A lysine on a surface loop of peptidyl-tRNA hydrolase from Actinomycetes meets both aromatic and acidic side chains of the 75-residue helical minibinder studied here. All the structures and binding effects that follow come from computation, not from measurement.

Target sequence: MPQSFSSPSPSSFSLQPPSLSGHPDHAVPWGMQIAVRYDKVHPPRRIDVAEAAARAVVALLAAPASAPGGPWNQAVDYWRDGRIRKLVRRARGKRWEEVQEIDGVTITQDGPSGWGRAAARAFVPGPVRPLPGALAKTQVEGTHFPAGDELPSPPAAITARVAKDPAAADEIELGSASASAGALVTIEVTPLHEMTSGKLAAQCGHAAQLAWESPAMEPAFRRAWADDGYRVRVVVPSREQWESTTRPVRITDAGFTELDGPTETTRAYW

Starting binder sequence: GAEFERALEEVWDRHDDIAVASEEGDVSDELVREIRRVIKDYEELIKEANPEHRAAAKRELKELKEIYRKVMRRR

The two are predicted to dock like this:
């Protein structure tokens, strides 16, 4: 029977442009898989999932196991030297439990009252196929979390912030305000294009990785971020802010549409 | 109660299996029959569901019907 009809396309991966690493891609493509926990009754907010995914990526890369001499180091370095791919899948119930047995780092974080706890596991990079056991039993399609008009009105404290800084209005208009307002690193998401929940999480993972790896991040700041559990604040700036500012980290995704060139999806600053 | 939640959880597990099979390109008669059975099970559970479970089940049923359409188009 033909399996070619359902094979994942390159566009299902969240890709960095090849020039980011400066090296050609590997003959066998490698990727970092990310599983996000799905709860059908109490789903977490899209923004909380994206933040948890970004934290999991950095926590994995910063783990002693990923450092030189550690058991994950060779895989992480090999993947980083090629074309960097992250792919987000969802896992519910028993499958979420089973993927915890595969090497990686899990982050959980609470959302506001009424929404589920977000959880994401970033896995040690490996070949994109075959996937390790339980991870092959998770789905890529249908990775959707509530956002926009599915969210309640923002808390009063955030409403007061907009009164003082009208540029924050897009962030809270959709009830998408980060619950991690005190996080040390901010990830901006393009207001110009919509992304699926999975693509958003992968793009935020790219932004967080590049912030962690940035030579511009001071060692003392990097330590403070680690002590804070690598929290990130994901925001959607106004179109005016996005178009008039620049940030030390800027993420471009090559696989956004069939006819478009690279699209800038996220930025990070600290 | 607990009996209803167990039945819904079982339907969700079967739905998840369907989603993975569809993603891998399965278009077999066995898959189509299972999709139809799970759709029917959702419809029965929705009748008895409290508002919270009914909303969740309706969202999942919509997703499953989209998977069904994709599988039928590929056949």
């Amino acid at each position: 029977m033909p399996q070619s009809f359902s094979s994942p396309s390159p566009s299902s991966f969240s890709l960095q442009p090849p020039s980011l690493s400066g090296h050609p891609d590997h003959a066998v493509p490698w990727g970092m898989q990310i599983a996000v926990r799905y709860d059908k009754v109490h789903p977490p907010r899209r923004i909380d999932v994206a933040e948890a995914a970004a934290r999991a990526v950095v926590a994995l890369l910063a783990a002693p196991a990923s450092a030189p001499g550690g058991p994950w180091n060779q895989a992480v370095d090999y993947w980083r030297d090629g074309r960097i791919r992250k792919l987000v899948r969802r896992a519910r119930g028993k499958r979420w439990e089973e993927v915890q047995e595969i090497d990686g780092v899990t982050i959980t974080q609470d959302g506001p009252s009424g929404w589920g706890r977000a959880a994401a596991r970033a896995f040690v990079p490996g070949p994109v196929r075959p996937l390790p056991g339980a991870l092959a039993k998770t789905q890529v399609e249908g990775t959707h979390f509530p956002a926009g008009d599915e969210l309640p009105s923002p808390p009063a404290a955030i409403t007061a912030r907009v009164a003082k800084d009208p540029a924050a209005a897009d962030e809270i208009e959709l009830g998408s305000a980060s619950a991690s307002a005190g996080a040390l690193v901010t990830i901006e998401v393009t207001p110009l294009h919509e992304m699926t929940s999975g693509k958003l999480a992968a793009q935020c993972g790219h932004a967080a990785q590049l912030a962690w790896e940035s030579p511009a991040m001071e060692p003392a700041f990097r330590r403070a971020w680690a002590d804070d559990g690598y929290r990130v604040r994901v925001v959607v700036p106004s179109r005016e802010q996005w178009e008039s500012t620049t940030r030390p980290v800027r993420i471009t995704d090559a696989g956004f549409t069939e006819l478009d060139g690279p699209t800038e999806t996220t930025r990070a600053y600290w | 109660g607990a009996e209803f939640e167990r039945a819904l959880e079982e339907v969700w597990d079967r739905h998840d299996d369907i989603a993975v099979a569809s993603e891998e390109g399965d278009v077999s008669d066995e898959l189509v029959r299972e999709i139809r059975r799970v759709i029917k099970d959702y419809e029965e559970l929705i009748k008895e569901a409290n508002p919270e479970h009914r909303a969740a089940a309706k969202r999942e049923l919509k997703e499953l019907k989209e998977i069904y359409r994709k599988v039928m188009r590929r056949r």

That lysine is the target's K40. Around it lie Y38, V41, H42 and P43, the arginines R90, R92 and R95, and a stretch from K137 to G142. The binder faces them with helices 1 and 3. Each mutant is built on and compared with the template, the best design up to that point.

## Mutant 1: R59N/E63Q

How does R59N/E63Q change binding to the target?

Prediction: It erodes binding. In helix 3 of the template, R59 hydrogen-bonds to the backbone of the target's K40, and E63 forms a salt bridge with the target's R90. The shorter N59 only grazes Y38, while neutral Q63 brushes Y38, R90 and G142. Either lost interaction could be responsible. The template stays.

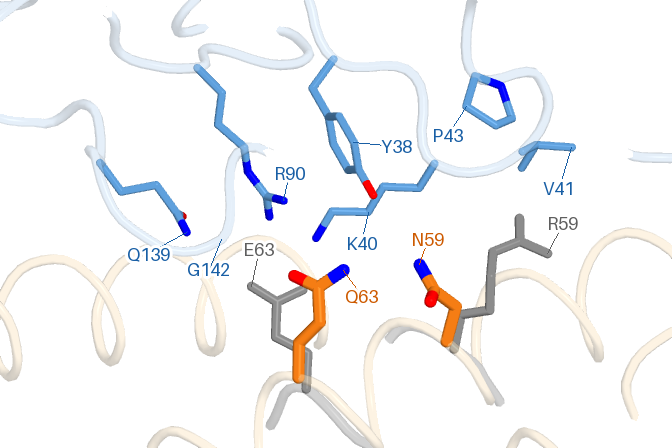
R59N/E63Q is shown near the target's Y38, K40 and R90, with old side chains in gray, new ones in orange and target residues in blue. These views use one predicted model apiece and draw its polar contacts as dashes; the description keeps to bonds found in a majority of the models.

## Mutant 2: D13E/E23Q

Should I prioritize D13E/E23Q when choosing which binders to make?

Prediction: Yes, binding rises. Both substitutions are in helix 1. E13 keeps the salt bridge that D13 makes with the target's R92. Q23, like E23, rests against the target's Q139 and V140 and hydrogen-bonds to the backbone of V140 and E141, but it no longer puts a negative charge beside E141. Relieving that repulsion may help, though this pair alone cannot assign the credit. The mutant becomes the template.

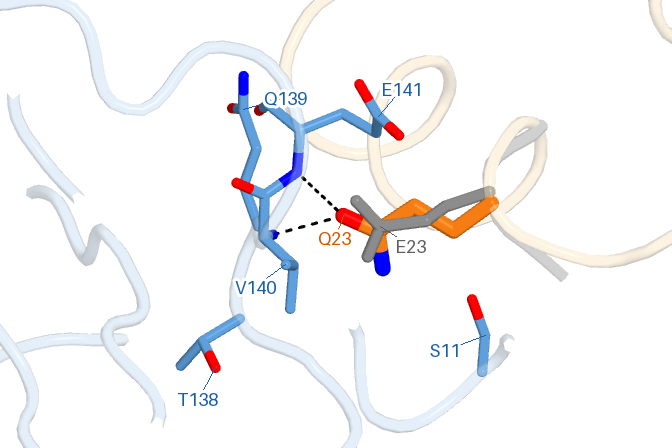
E23Q is shown beside the target's T138, Q139, V140 and E141.

## Mutant 3: W12Q/D16W

True or false: W12Q/D16W would cost the binder some of its binding.

Prediction: True, a great deal is lost. In helix 1, W12 lies against the target's K40 and V41, and D16 forms salt bridges with K40 and R92. The mutant cannot be placed reliably on the target, so its contacts are unknown. Giving up a nonpolar surface and an acid together plausibly explains the loss, and neither substitution is kept.

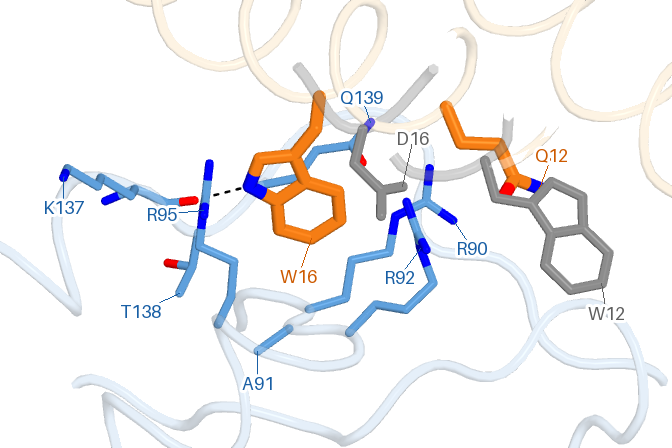
W12Q/D16W is shown with target residues including R90, R92, R95 and Q139.

## Mutant 4: W12F

I'm deciding whether to order W12F. Does it bind better or worse than the template?

Prediction: Much better. F12 covers the target's K40 and V41 just as W12 does. Over in helix 3, the binder's E52 now nestles against the target's H42, and H53 against V41. The smaller ring may let both helices settle more closely around this loop, although the contacts at position 12 alone do not explain so large a gain. W12F joins D13E/E23Q in the template.

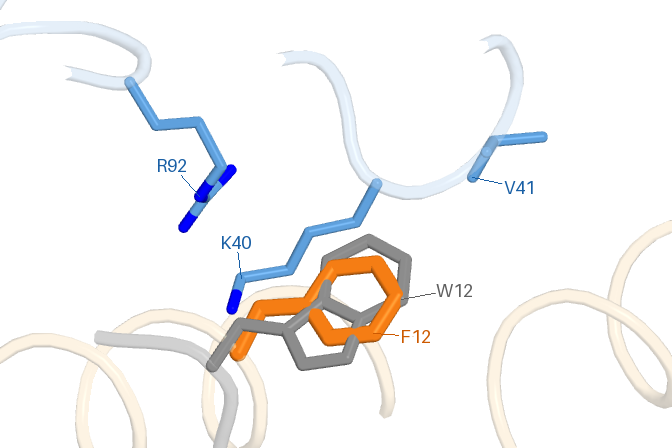
W12F is shown next to the target's K40, V41 and R92.

## Mutant 5: E9Q

If we swap in E9Q, does the binder hold onto the target any differently?

Prediction: Yes, it loses much of its hold. E9, in helix 1, forms a salt bridge with the target's R92. Q9 still reaches that arginine, but offers only a hydrogen bond. Because glutamine is nearly the same size and shape as glutamate, the negative charge appears to be what matters. E9 stays.

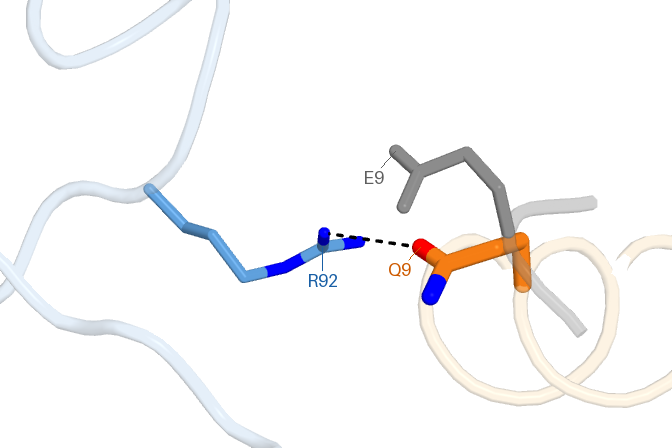
E9Q is shown with the target's R92.

## Mutant 6: A19G/K70F

Would A19G/K70F likely compromise the binder's hold?

Prediction: Yes, it likely would. A19, in helix 1, sets its methyl group against the target's Q139, a contact that glycine all but loses. Glycine also tends to destabilize helices. In helix 3, K70 is by now only marginally in contact with the target's E141, and so is F70. The contacts point toward A19G, but the two effects are not separated. The template is unchanged.

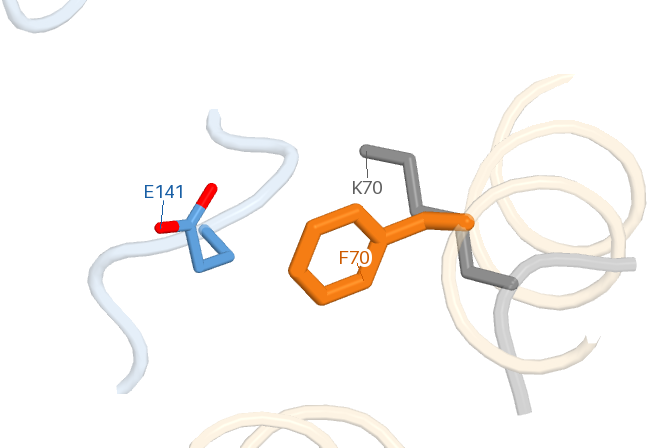
K70F is shown near the target's E141.

## Mutant 7: E9Y/A19Q

What does E9Y/A19Q do to binding?

Prediction: It erodes binding severely. Y9 gives up the salt bridge to the target's R92 and merely skims V41 and R92. Q19 leaves the alanine's place against Q139 and just brushes E141. The binder's Q23 also loses a hydrogen bond that it makes in the template to the backbone of T138. The result fits a need for charge at position 9, as with E9Q, though A19Q may contribute. Neither is adopted.

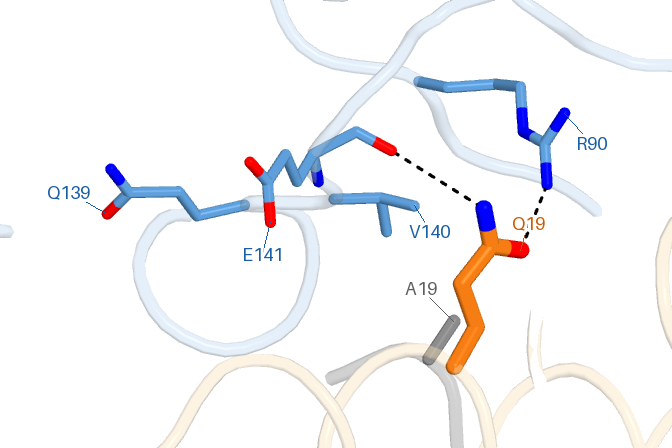
A19Q is shown with the target's R90, Q139, V140 and E141.

## Mutant 8: E63K

Does E63K deserve priority among the binders to make?

Prediction: No, binding falls sharply. The template's E63 pairs with the target's R90 and hydrogen-bonds to Q139. K63 hydrogen-bonds to Y38 instead and brings a positive charge close to R90, probably turning attraction into repulsion.

The rest of the interface shifts too. The binder's D16 gains a salt bridge with R90 and leans on R92, and F12 gains a backbone hydrogen bond with K40. Meanwhile Q23 loses its bond to the T138 backbone, and E60 its bond to Y38. The new contacts evidently do not compensate, and E63 stays.

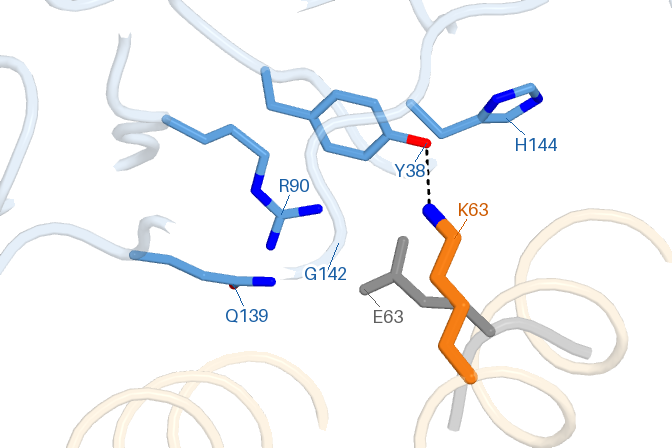
E63K is shown among the target's Y38, R90, Q139, G142 and H144.

## Mutant 9: D16F

True or false: D16F would cost the binder some of its grip.

Prediction: True, and the loss is large. D16 sits between the target's K40 and R92 and pairs with both. With a bulky, uncharged ring there, no dependable bound arrangement emerges. This echoes W12Q/D16W, but now position 16 is isolated, suggesting that it needs the charge, the small size or both. D16 is retained.

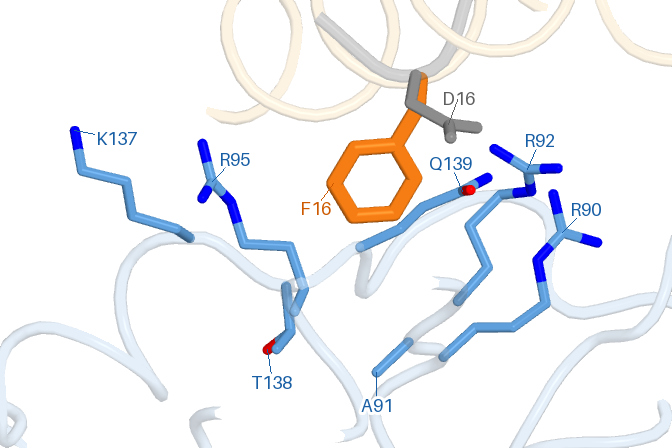
D16F is shown with target residues including R90, R92, R95 and Q139.

## Mutant 10: E63D

I'm thinking of ordering E63D. Is it a better or worse binder than the template?

Prediction: Worse; binding drops. Aspartate keeps the charge but is one methylene shorter. D63 loses both the salt bridge to the target's R90 and the hydrogen bond to Q139, and makes only glancing contact with H144. A new backbone hydrogen bond between the binder's F12 and K40 does not make up for it. Taken with the glutamine and lysine mutants, this suggests that position 63 needs both negative charge and reach. It remains glutamate.

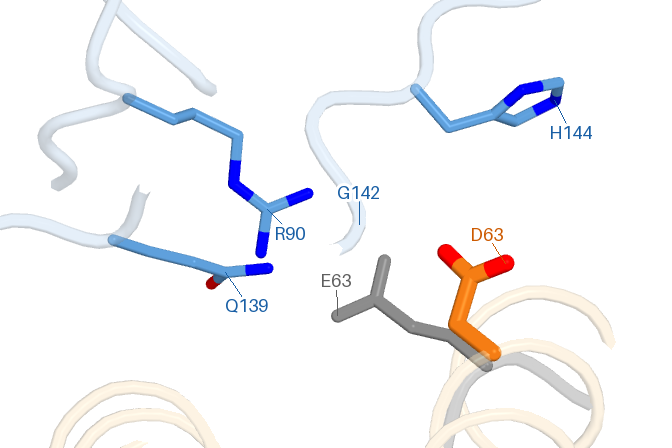
E63D is shown with the target's R90, Q139, G142 and H144.

## Mutant 11: V20P/A56Y

If we swap in V20P/A56Y, does the hold on the target change?

Prediction: Yes, it weakens greatly. V20, in helix 1, fits against the target's K137 and T138, and A56, in helix 3, against V41. The mutant's position on the target is too uncertain to read contacts from. Proline could kink helix 1, and tyrosine could crowd the space that a methyl group fills. Either might suffice, and both are dropped.

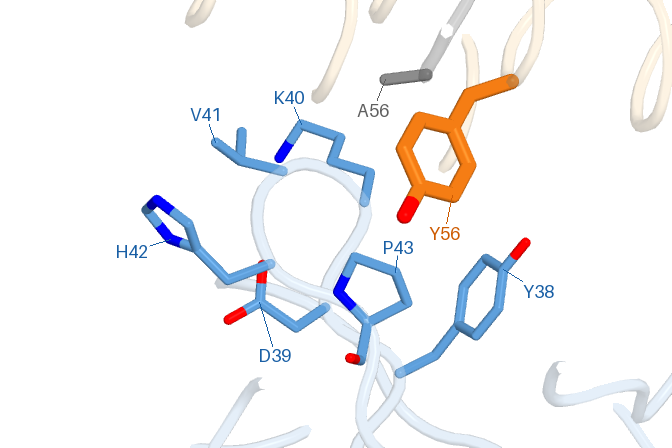
A56Y is shown beside the target's loop from Y38 to P43.

## Mutant 12: Q23M/R59I

Is Q23M/R59I likely to compromise the hold on the target?

Prediction: Yes, badly. The template's Q23 hydrogen-bonds to the target's backbone at T138, V140 and E141, while R59 bonds to the K40 backbone and lies along P43. Methionine and isoleucine cannot supply those hydrogen bonds, which may be why the modelling finds no trustworthy complex. Their separate costs are unknown, and the template stands.

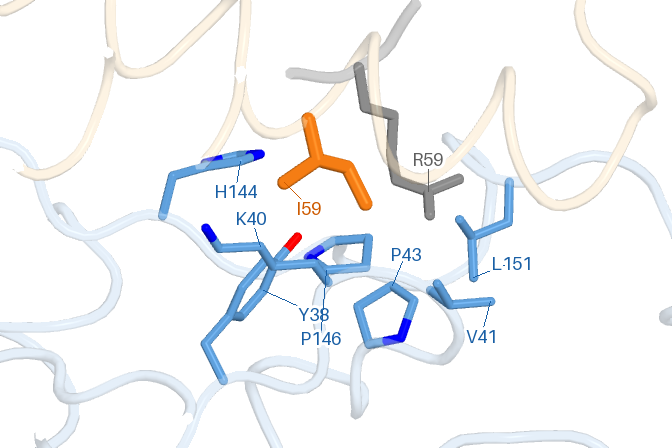
R59I is shown with target residues including Y38, K40, V41 and P43.

## Mutant 13: Q23E/R33E

Briefly, how does Q23E/R33E affect binding?

Prediction: It weakens binding. E23 still lies against the target's Q139 and V140 and keeps the backbone hydrogen bonds to V140 and E141. It loses the one to T138, however, and now presses against the acidic E141. Position 33, in helix 2, has no lasting contact with the target as either residue, so position 23 is the likelier cause. Neither substitution goes forward.

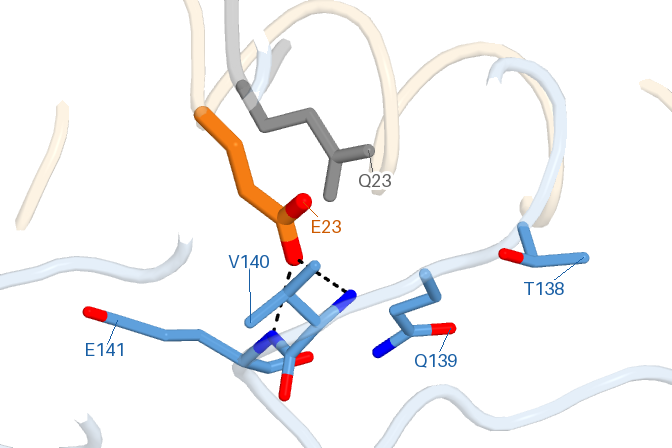
Q23E, from Q23E/R33E, is shown with the target's T138, Q139, V140 and E141.

## Mutant 14: Q23E

Should I prioritize Q23E on its own?

Prediction: No, binding falls. The contacts change just as they do in Q23E/R33E, so R33E is not needed to produce a loss. Glutamine's amide can donate a hydrogen bond to a backbone carbonyl, whereas a charged glutamate cannot, and it avoids placing an acid beside the target's E141. This reversal also supports E23Q as a contributor to the earlier gain from D13E/E23Q. Q23 stays.

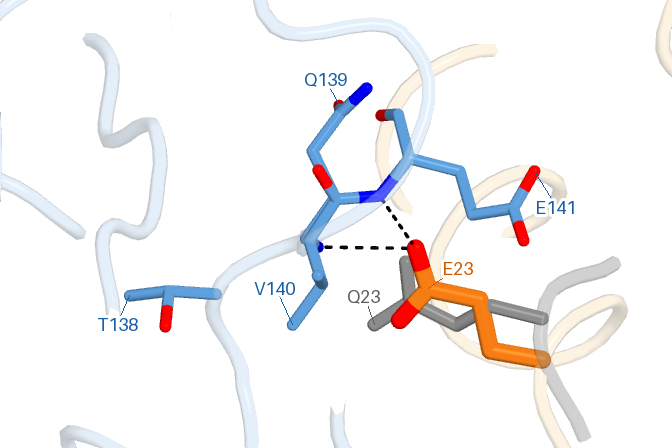
Q23E is shown beside the target's T138, Q139, V140 and E141.

## Mutant 15: E60G

True or false: E60G would give up some binding.

Prediction: True, much of it is lost. E60, in helix 3, lies against the target's Y38 and K40, hydrogen-bonding to the first and forming a salt bridge with the second. G60 keeps no consistent contact and may loosen the helix as well. The binder's H15 picks up a hydrogen bond to K40, apparently a poor replacement. E60 is kept.

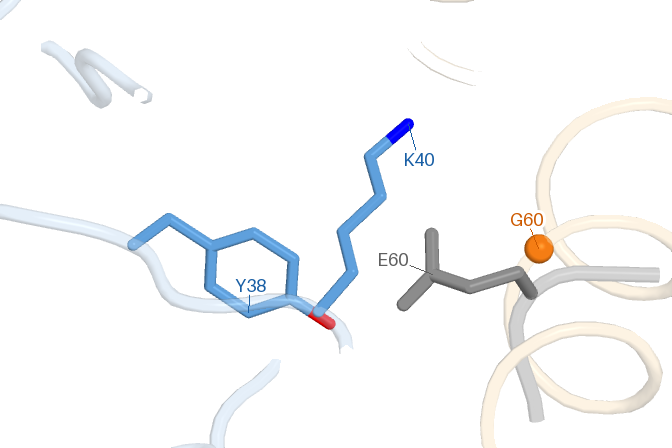
E60G is shown with the target's Y38 and K40.

## Mutant 16: F12L

Before I order F12L, does it bind better or worse than the template?

Prediction: Far worse. F12 lies against the target's K40 and V41, whereas the leucine mutant yields no convincing bound structure. Leucine is also nonpolar, so that property alone seems insufficient. With phenylalanine ahead of tryptophan, and the glutamine-containing pair faring poorly, the site appears to prefer a flat ring of modest size. F12 stays.

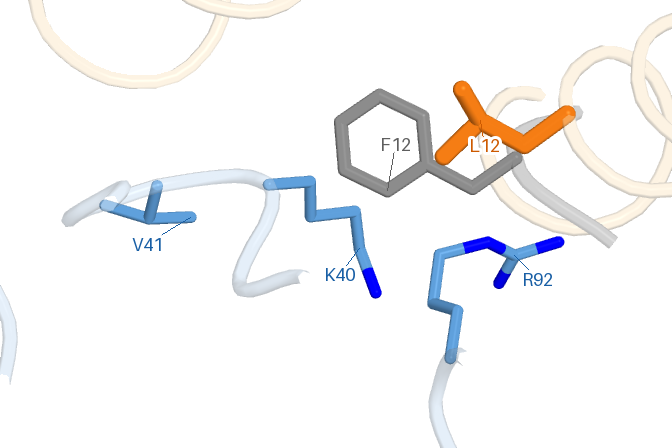
F12L is shown next to the target's K40, V41 and R92.

## The final design

The best design is mutant 4, which carries W12F/D13E/E23Q. It is predicted to bind far better than the starting design, and its interface is modelled with confidence.

Final binder sequence: GAEFERALEEVFERHDDIAVASQEGDVSDELVREIRRVIKDYEELIKEANPEHRAAAKRELKELKEIYRKVMRRR

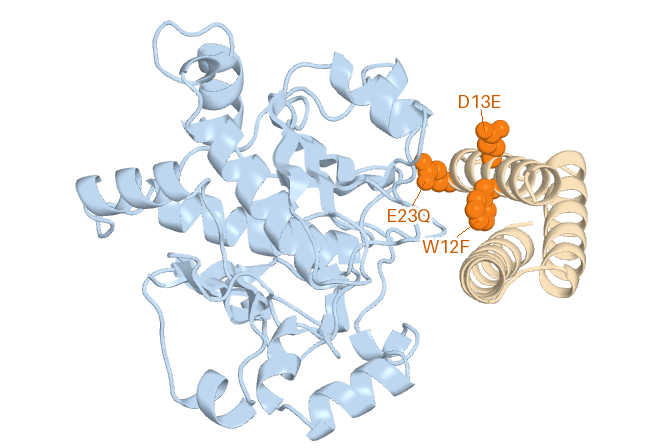
The final complex is shown with the target in pale blue, the binder in pale orange and the side chains of W12F/D13E/E23Q as orange spheres.

## What does this target want from a binder?

The predictions favor acids facing the target's basic residues: binder E9 at R92, D16 between K40 and R92, E60 at K40 and Y38, and E63, with its full reach, at R90. Binder D17 also pairs with R95, but is never varied. D13E has no demonstrated benefit of its own, and E13 is not among the final contacts.

Away from these charge pairs, the predictions favor phenylalanine at binder position 12, against the target's K40 and V41, and neutral glutamine at 23, bonded to the backbone of T138, V140 and E141. The binder's small A19, V20 and A56 and its long R59 are worth keeping, though they are changed only in pairs. Its E52 and H53 add contacts around the target's V41 and H42.

The predictions argue against neutralizing the acid at binder position 9, shortening or reversing the one at 63, and putting a bulky ring at 16, an acid at 23, leucine at 12 or glycine at 60. More tentatively, they discourage glycine or proline along the binding face of helix 1.